# Antibody Fv designs against TusC

The target was the bacterial sulfurtransferase complex subunit TusC: MHKKFLFVLRKPPFNGVSMQETLDSVLTIAAFDQAVSLLLLDDGVFQLKNGQQPDRFGMKDTAAVFGALEIYDIHDIRVEVESLQERGLKPRDLCLPVREIYRKDVAGYMKEFDVVLAG

Starting Fv, with VH and VL each numbered sequentially: VH: EVQLVQSGAEVKKPGSSVKVSCKASGGTFSDYATSWVRQAPGQGLEWMGAIFLLHDNINYAQKFQGRVTITADESTSTAYMELSSLRSEDTAVYYCARVNINKQDLDYWGQGTLVTVSS VL: NFMLTQPHSVSESPGKTVTISCTRSSGNIGNILIQWYQQRPGSAPTTVIYENKKRPSGVPDRFSGSIDSSSNSASLTISGLKTEDEADYYCQSLGFFSFISIFGGGTKLTVL

Modelled complex:
């Protein structure tokens, strides 16, 4: 059965589920031909901030991750505008292209998915 | 208001190169990707490549790989497409278009540049 | 990579409804977002549908988009056809990270 999955990232990179673990789960689900989207809320916006480099696997690993996401048709990464504004950030400060969503629309957006997971 | 203005029509000989410019006004140039799409007479739309300066992201359609070079100059808000080793089948209208990341469409198009390749 | 396949042409009478299909050759249509463009002769294309079924401001609600998982296709439906709807129509997908665009071959709509 084709299902729509949403991964909600609320925590910064060093204080919860790591971005690598989230990406591994995302790619696994996408490998079973399921639709997967990402949503950055609260401190989760820092997961993709430019200059957030545990550089031991650095920019090479990021580029490989981007390639993998594209292959699996992951096309919808959204960021809550208010979460960025509250932290002095803009979408240009993130290392991936992201789409904007306003806080008032987040609950309705989550309802569009069959499965909503914490990242 | 967003506007894309392209350089004028060109007549080229086989084996030469052409460089088409696309000057954007309105908005911050580095916040948008610029896509290049051509259309031969009586034919469909054919994607050639795109550039997104913010992430140093340049991609080309496989068909044009090795013949097309897409560049951009942020200081002049101008994208360029250069196609080398021209053939008669390269006769087409060449469009630049702006990628709207939030809507995932090509929301603004240049007026088109006719390139005629003939002896 | 995949292809988007459209019929070469469709025709229908004013006031009637037409549907233009866009079939994805490999991978699930439900995993991508499909845009639809209208192109009149001598003009650049303009968006009539984005994100499978959303309309830009100014596009009449007689234009609608849909996705059919069983046929692995997207559709553009135009109801209440007007002579001004006569144009070429293209479906398109956009790679989120690469900005690679894949266009369908285009469909010529004739309004008789």
């Amino acid at each position: 059965m084709h299902k729509k999955f949403l991964f909600v990232l609320r925590k910064p990179p060093f204080n919860g589920v790591s971005m690598q673990e989230t990406l591994d789960s995302v790619l696994t689900i996408a490998a079973f031909d399921q639709a997967v989207s990402l949503l950055l809320l609260d401190d989760g916006v820092f997961q993709l901030k430019n200059g957030q480099q545990p550089d031991r696997f650095g920019m090479k690993d990021t580029a490989a991750v981007f390639g993998a996401l594209e292959i699996y048709d992951i096309h919808d990464i959204r960021v809550e505008v208010e979460s960025l504004q509250e932290r002095g950030l803009k979408p240009r400060d993130l290392c991936l292209p992201v789409r904007e969503i306003y806080r008032k629309d987040v609950a309705g957006y989550m309802k569009e998915f069959d499965v909503v997971l914490a990242g | 208001e967003v506007q894309l203005v392209q350089s004028g029509a060109e007549v080229k000989k086989p084996g030469s190169s052409v460089k088409v410019s696309c000057k954007a006004s309105g908005g911050t140039f580095s916040d948008y990707a610029t896509s290049w799409v051509r259309q031969a007479p009586g034919q469909g739309l054919e994607w050639m490549g795109a550039i997104f300066l913010l992430h140093d992201n340049i991609n080309y359609a496989q068909k044009f790989q090795g013949r097309v070079t897409i560049t951009a100059d942020e200081s002049t808000s101008t994208a360029y497409m250069e196609l080398s080793s021209l053939r008669s089948e390269d006769t087409a209208v060449y469009y630049c278009a702006r990628v709207n990341i939030n809507k995932q469409d090509l929301d603004y198009w240049g007026q088109g540049t006719l390139v005629t390749v003939s002896s | 990579n995949f292809m988007l396949t459209q019929p070469h042409s469709v025709s229908e009478s004013p006031g009637k409804t037409v549907t233009i299909s866009c079939t994805r050759s490999s991978g699930n249509i439900g995993n991508i977002l499909i845009q639809w463009y209208q192109q009149r002769p001598g003009s650049a294309p303009t968006t009539v549908i984005y994100e499978n079924k959303k309309r830009p401001s100014g596009v009449p609600d007689r234009f609608s988009g849909s996705i059919d998982s069983s046929s692995n296709s997207a559709s553009l439906t135009i109801s209440g056809l007007k002579t001004e709807d006569e144009a070429d129509y293209y479906c398109q997908s956009l790679g989120f990270f690469s900005f690679i665009s894949i266009f369908g071959g285009g469909t010529k709509l004739t309004v008789l």

All structures and binding effects described here were predicted by computation, and none was measured.

1. VL F96->Y changed a CDR-L3 residue that lay against target H75, I77, P97, V98 and R99. The predicted direction for binding was upward, and this design became the incumbent. The tyrosine kept most of that packing and hydrogen-bonded to the target backbone at I77, P97, V98 and R99, while its own backbone bonded to target E70. The hydroxyl probably satisfied main-chain groups that phenylalanine could only cover.

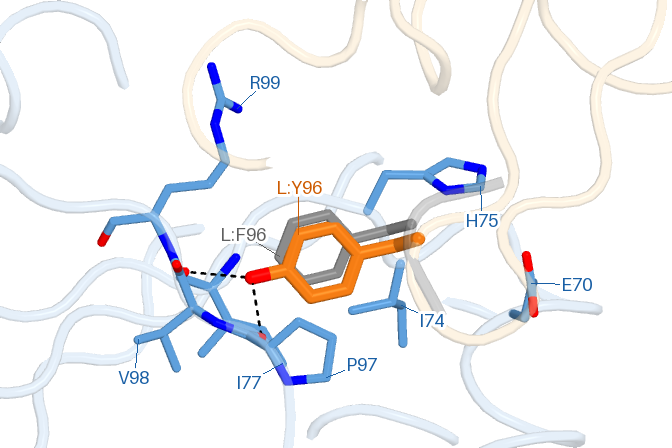
VL F96->Y near target E70, H75, I77 and P97 to R99, with the old side chain gray, the new one orange and target residues blue. The close-ups each come from a single predicted structure, whose polar contacts are dashed; the discussion ignores those that don't recur across predictions.

2. VL L33->F replaced a CDR-L1 leucine that only grazed target R99. If tested, the design would be expected to beat the incumbent, so the swap was carried forward. The ring rested on target D76, and VH Q104 gained a hydrogen bond to the backbone of target H75. Better filling of this space may have outweighed the loss of VL Y96 bonds to target I77 and R99.

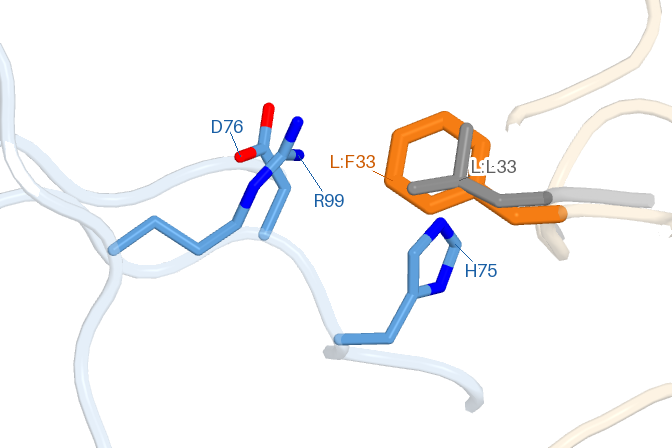
VL L33->F with target H75, D76 and R99.

3. VL G95->L added a side chain in CDR-L3, where glycine had brushed target E70. The swap had a neutral influence on modelled binding, and the incumbent stayed. Leucine packed against target E70, but neighbouring VL Y96 lost its backbone bond to that residue, suggesting that one contact was traded for another.

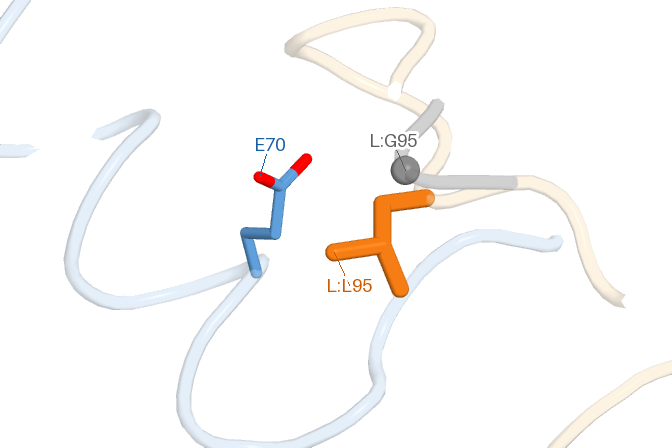
VL G95->L beside target E70.

4. VL G30->N altered a CDR-L1 glycine in faint contact with target H2 and A35. The swap was neutral for predicted affinity and was not kept. Asparagine leaned on target H2 without forming a hydrogen bond, apparently too small an addition to matter.

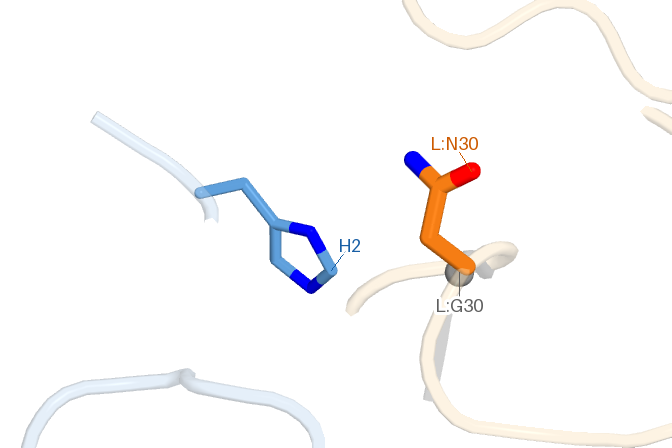
VL G30->N beside target H2.

5. VL G95->Y put an aromatic ring on the glycine that skirted target E70. Predicted binding showed no real movement, leaving the incumbent in place. Tyrosine lay against target E70, as leucine had, while contacts elsewhere were both gained and lost. Extra packing on this glutamate seemed to offer little.

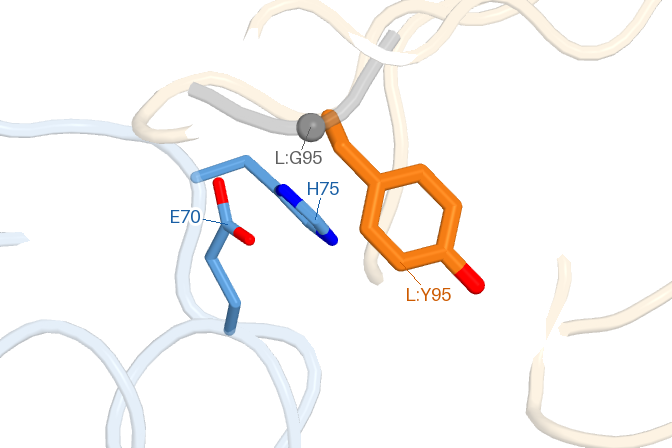
VL G95->Y with target E70 and H75.

6. VL E51->Y replaced the CDR-L2 glutamate that formed salt bridges with target R78 and R99. In a test, this design would be expected to fall far behind the incumbent, and it was dropped. Tyrosine hydrogen-bonded to target D76, R78 and R99 and packed against the last of these. The likely cost was the missing negative charge, since a neutral hydroxyl is a poor substitute for a carboxylate between two arginines.

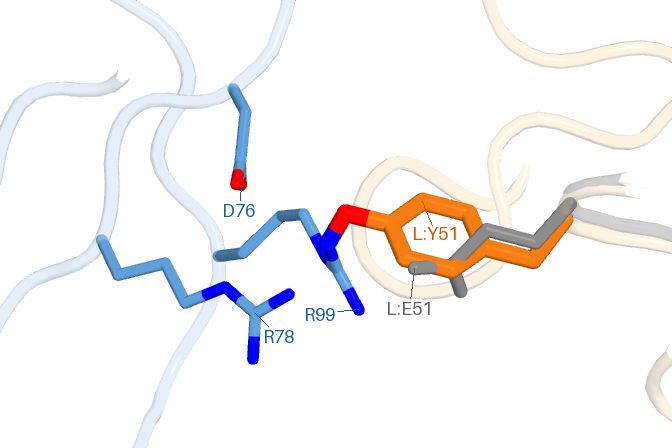
VL E51->Y with target D76, R78 and R99.

7. VH Q104->W changed the CDR-H3 glutamine that bonded to the backbone of target H75. The swap disfavored modelled binding and was set aside. Tryptophan lay across target H75, D76 and R99 but gave up the hydrogen bond. A bulky, mostly nonpolar ring may have suited this charged patch less well than an amide.

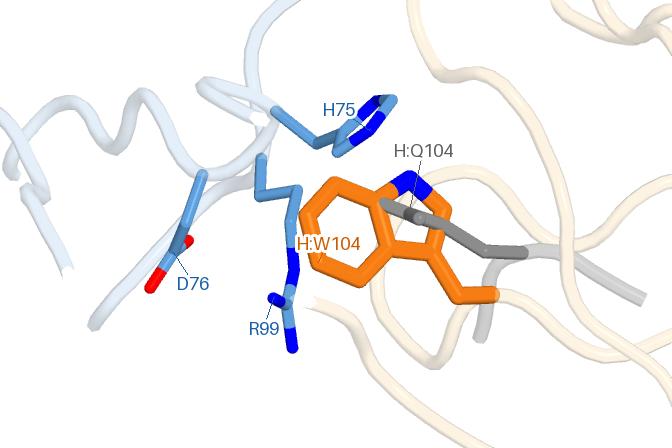
VH Q104->W with target H75, D76 and R99.

8. VH S30->Y enlarged a CDR-H1 serine that scarcely reached target R92. Computed affinity was about unchanged, and the incumbent held. The ring settled against the arginine with no other contacts changing, and perhaps this spot was too exposed for packing to add much.

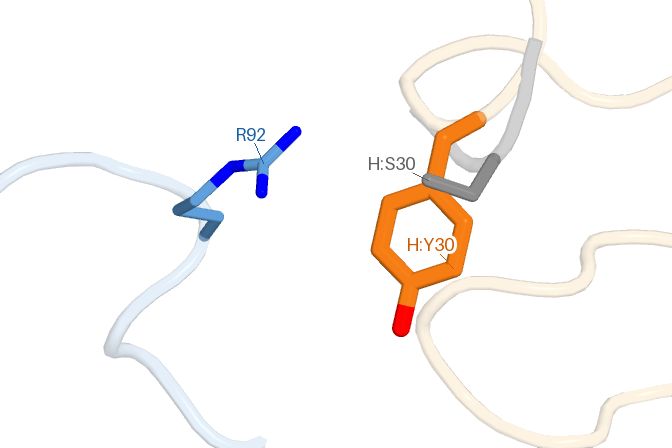
VH S30->Y beside target R92.

9. VH S30->D placed a negative charge at the same position on the fringe of target R92. Predicted binding went neither up nor down, so serine stayed. Aspartate formed a salt bridge with the arginine, and VL Y96 regained its bond to the backbone of target I77. VH D31 already paired with target R92, which may have made a second acid redundant.

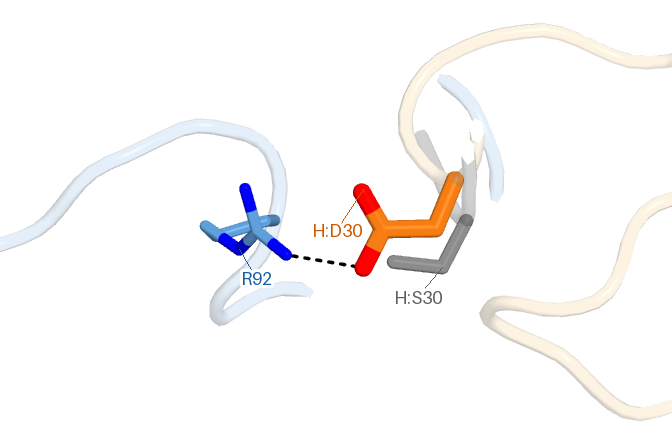
VH S30->D beside target R92.

10. VL N28->R replaced a CDR-L1 asparagine that touched and hydrogen-bonded to target D33. If tested, the design would be expected to finish level with the incumbent, which was retained. Arginine made a salt bridge with target D33, bonded to its backbone and reached target H2. VL N31 meanwhile lost its bond to the backbone of target A35, possibly cancelling the gain.

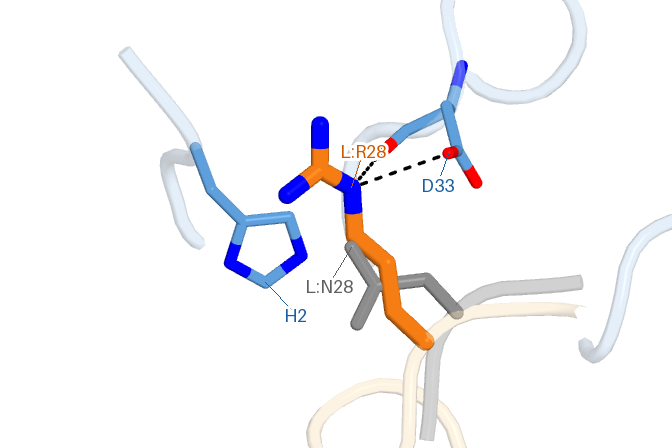
VL N28->R with target H2 and D33.

11. VH L54->M exchanged a CDR-H2 leucine that rested on target R92. Its influence on predicted binding was neutral, and leucine was kept. Methionine covered the same arginine, suggesting that either nonpolar side chain could do this job.

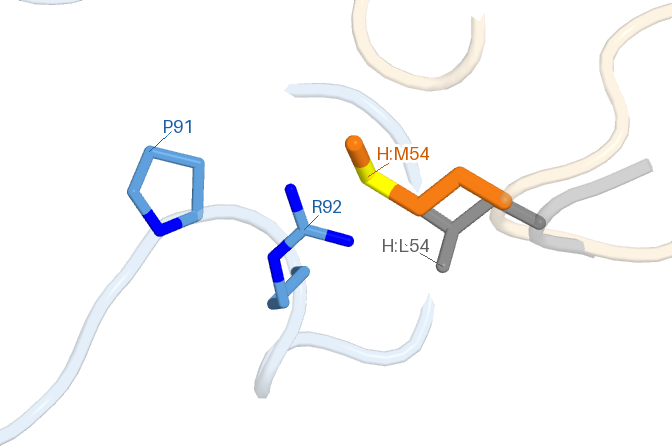
VH L54->M with target P91 and R92.

12. VL F33->Y and VL F97->V were made together. In the incumbent's model, VL F33 touched target D76, and VL F97 in CDR-L3 touched target A63 and F66. The pair enhanced predicted affinity, and this design became the incumbent. VL Y33 hydrogen-bonded to target D76 and R78 and packed against D76 and R99. VL V97 sat on target L96 and bonded through its backbone to target E70. The hydroxyl plausibly suited the charged strands while valine eased the loop's fit beside the target helix, but this design alone could not divide the credit.

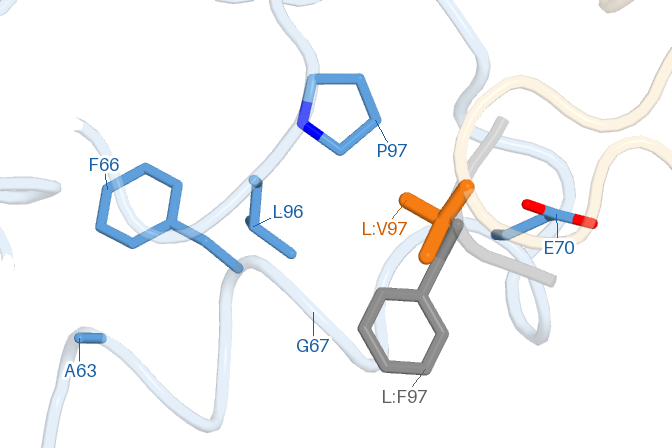
VL F97->V with target A63, F66, G67, E70, L96 and P97.

13. VL V97->F restored phenylalanine where valine had contacted target E70 and L96, leaving VL Y33 in place. Predicted binding moved downward, so valine stayed. The ring touched more of the target, including F66, L69, E70, I77, L96 and P97, yet VL Y33 lost its bond to target R78 and VL N31 its bond to target D73. This isolated a benefit of valine alongside VL Y33, possibly because the larger ring displaced nearby polar contacts.

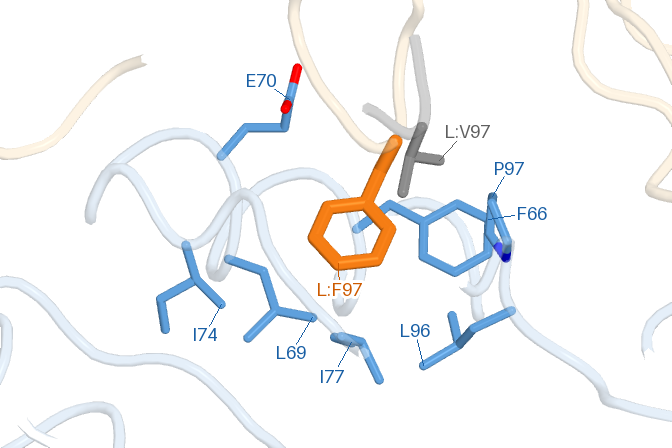
VL V97->F with target F66, L69, E70, I77, L96 and P97.

14. VL N31->V and VL E51->Y were combined. The CDR-L1 asparagine had hydrogen-bonded to target H2, D33, D73 and the A35 backbone, and the glutamate had bridged target R78 and R99. If tested, the design would be expected to trail the incumbent by a wide margin, and it was dropped. The model could not place this Fv reliably on the target, so there were no new contacts to interpret. VL E51->Y had been costly alone in design 6. Valine could not have kept the asparagine's side-chain bonds, but its share of the loss was unknown.

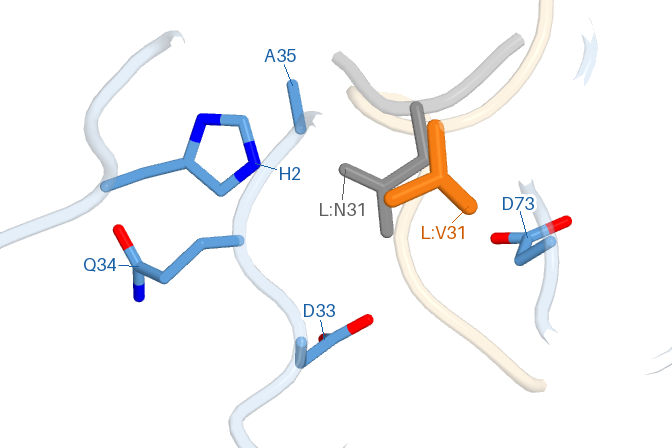
VL N31->V laid onto the incumbent's pose, with target H2, D33, Q34, A35 and D73.

The best overall was design 12: VH: EVQLVQSGAEVKKPGSSVKVSCKASGGTFSDYATSWVRQAPGQGLEWMGAIFLLHDNINYAQKFQGRVTITADESTSTAYMELSSLRSEDTAVYYCARVNINKQDLDYWGQGTLVTVSS VL: NFMLTQPHSVSESPGKTVTISCTRSSGNIGNIYIQWYQQRPGSAPTTVIYENKKRPSGVPDRFSGSIDSSSNSASLTISGLKTEDEADYYCQSLGYVSFISIFGGGTKLTVL

It differed from the start by VL L33->Y, VL F96->Y and VL F97->V. It was predicted to bind far better than the starting Fv, and its interface was modelled with confidence.

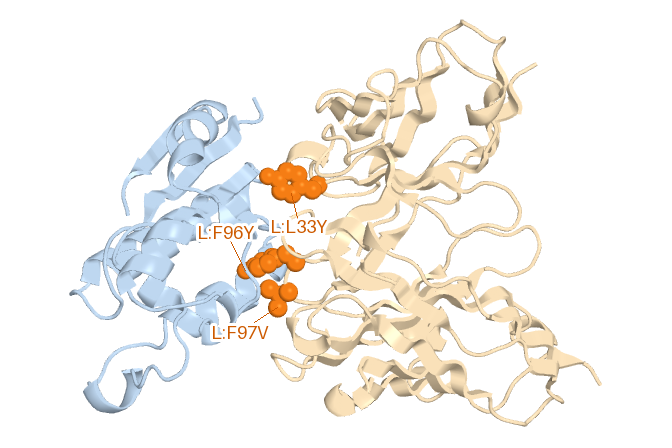
The whole final complex, with the target pale blue, the binder pale orange and side chains that differ from the start as orange spheres.

Against TusC, the predictions favored a negative charge at VL 51, facing target R78 and R99, and rings able to hydrogen-bond at VL 33 and VL 96. In the final model, VL Y33 engaged target D76, R78 and R99, although the value of its hydroxyl was not isolated. VL Y96 lay on target H75 and I77 and bonded to the F66 backbone, its backbone partners having varied between models. At VL 97, beside target L96, compact valine was preferred to phenylalanine, and at VH 104 glutamine was preferred to tryptophan.

The rest of the modelled interface included the polar network of VL N31, salt bridges from VL R24 to target D73 and from VH D31 to target R92, and packing of VH H55, VH I101 and VL F99 around target P97. None of these binder residues was varied alone. Added contacts at VL 28, VL 30, VL 95 and VH 30 brought no predicted gain. Above all, the predictions weighed against giving up the VL E51 salt bridges, and they also disfavored adding bulk at VL 97 or VH 104 at the expense of hydrogen bonds.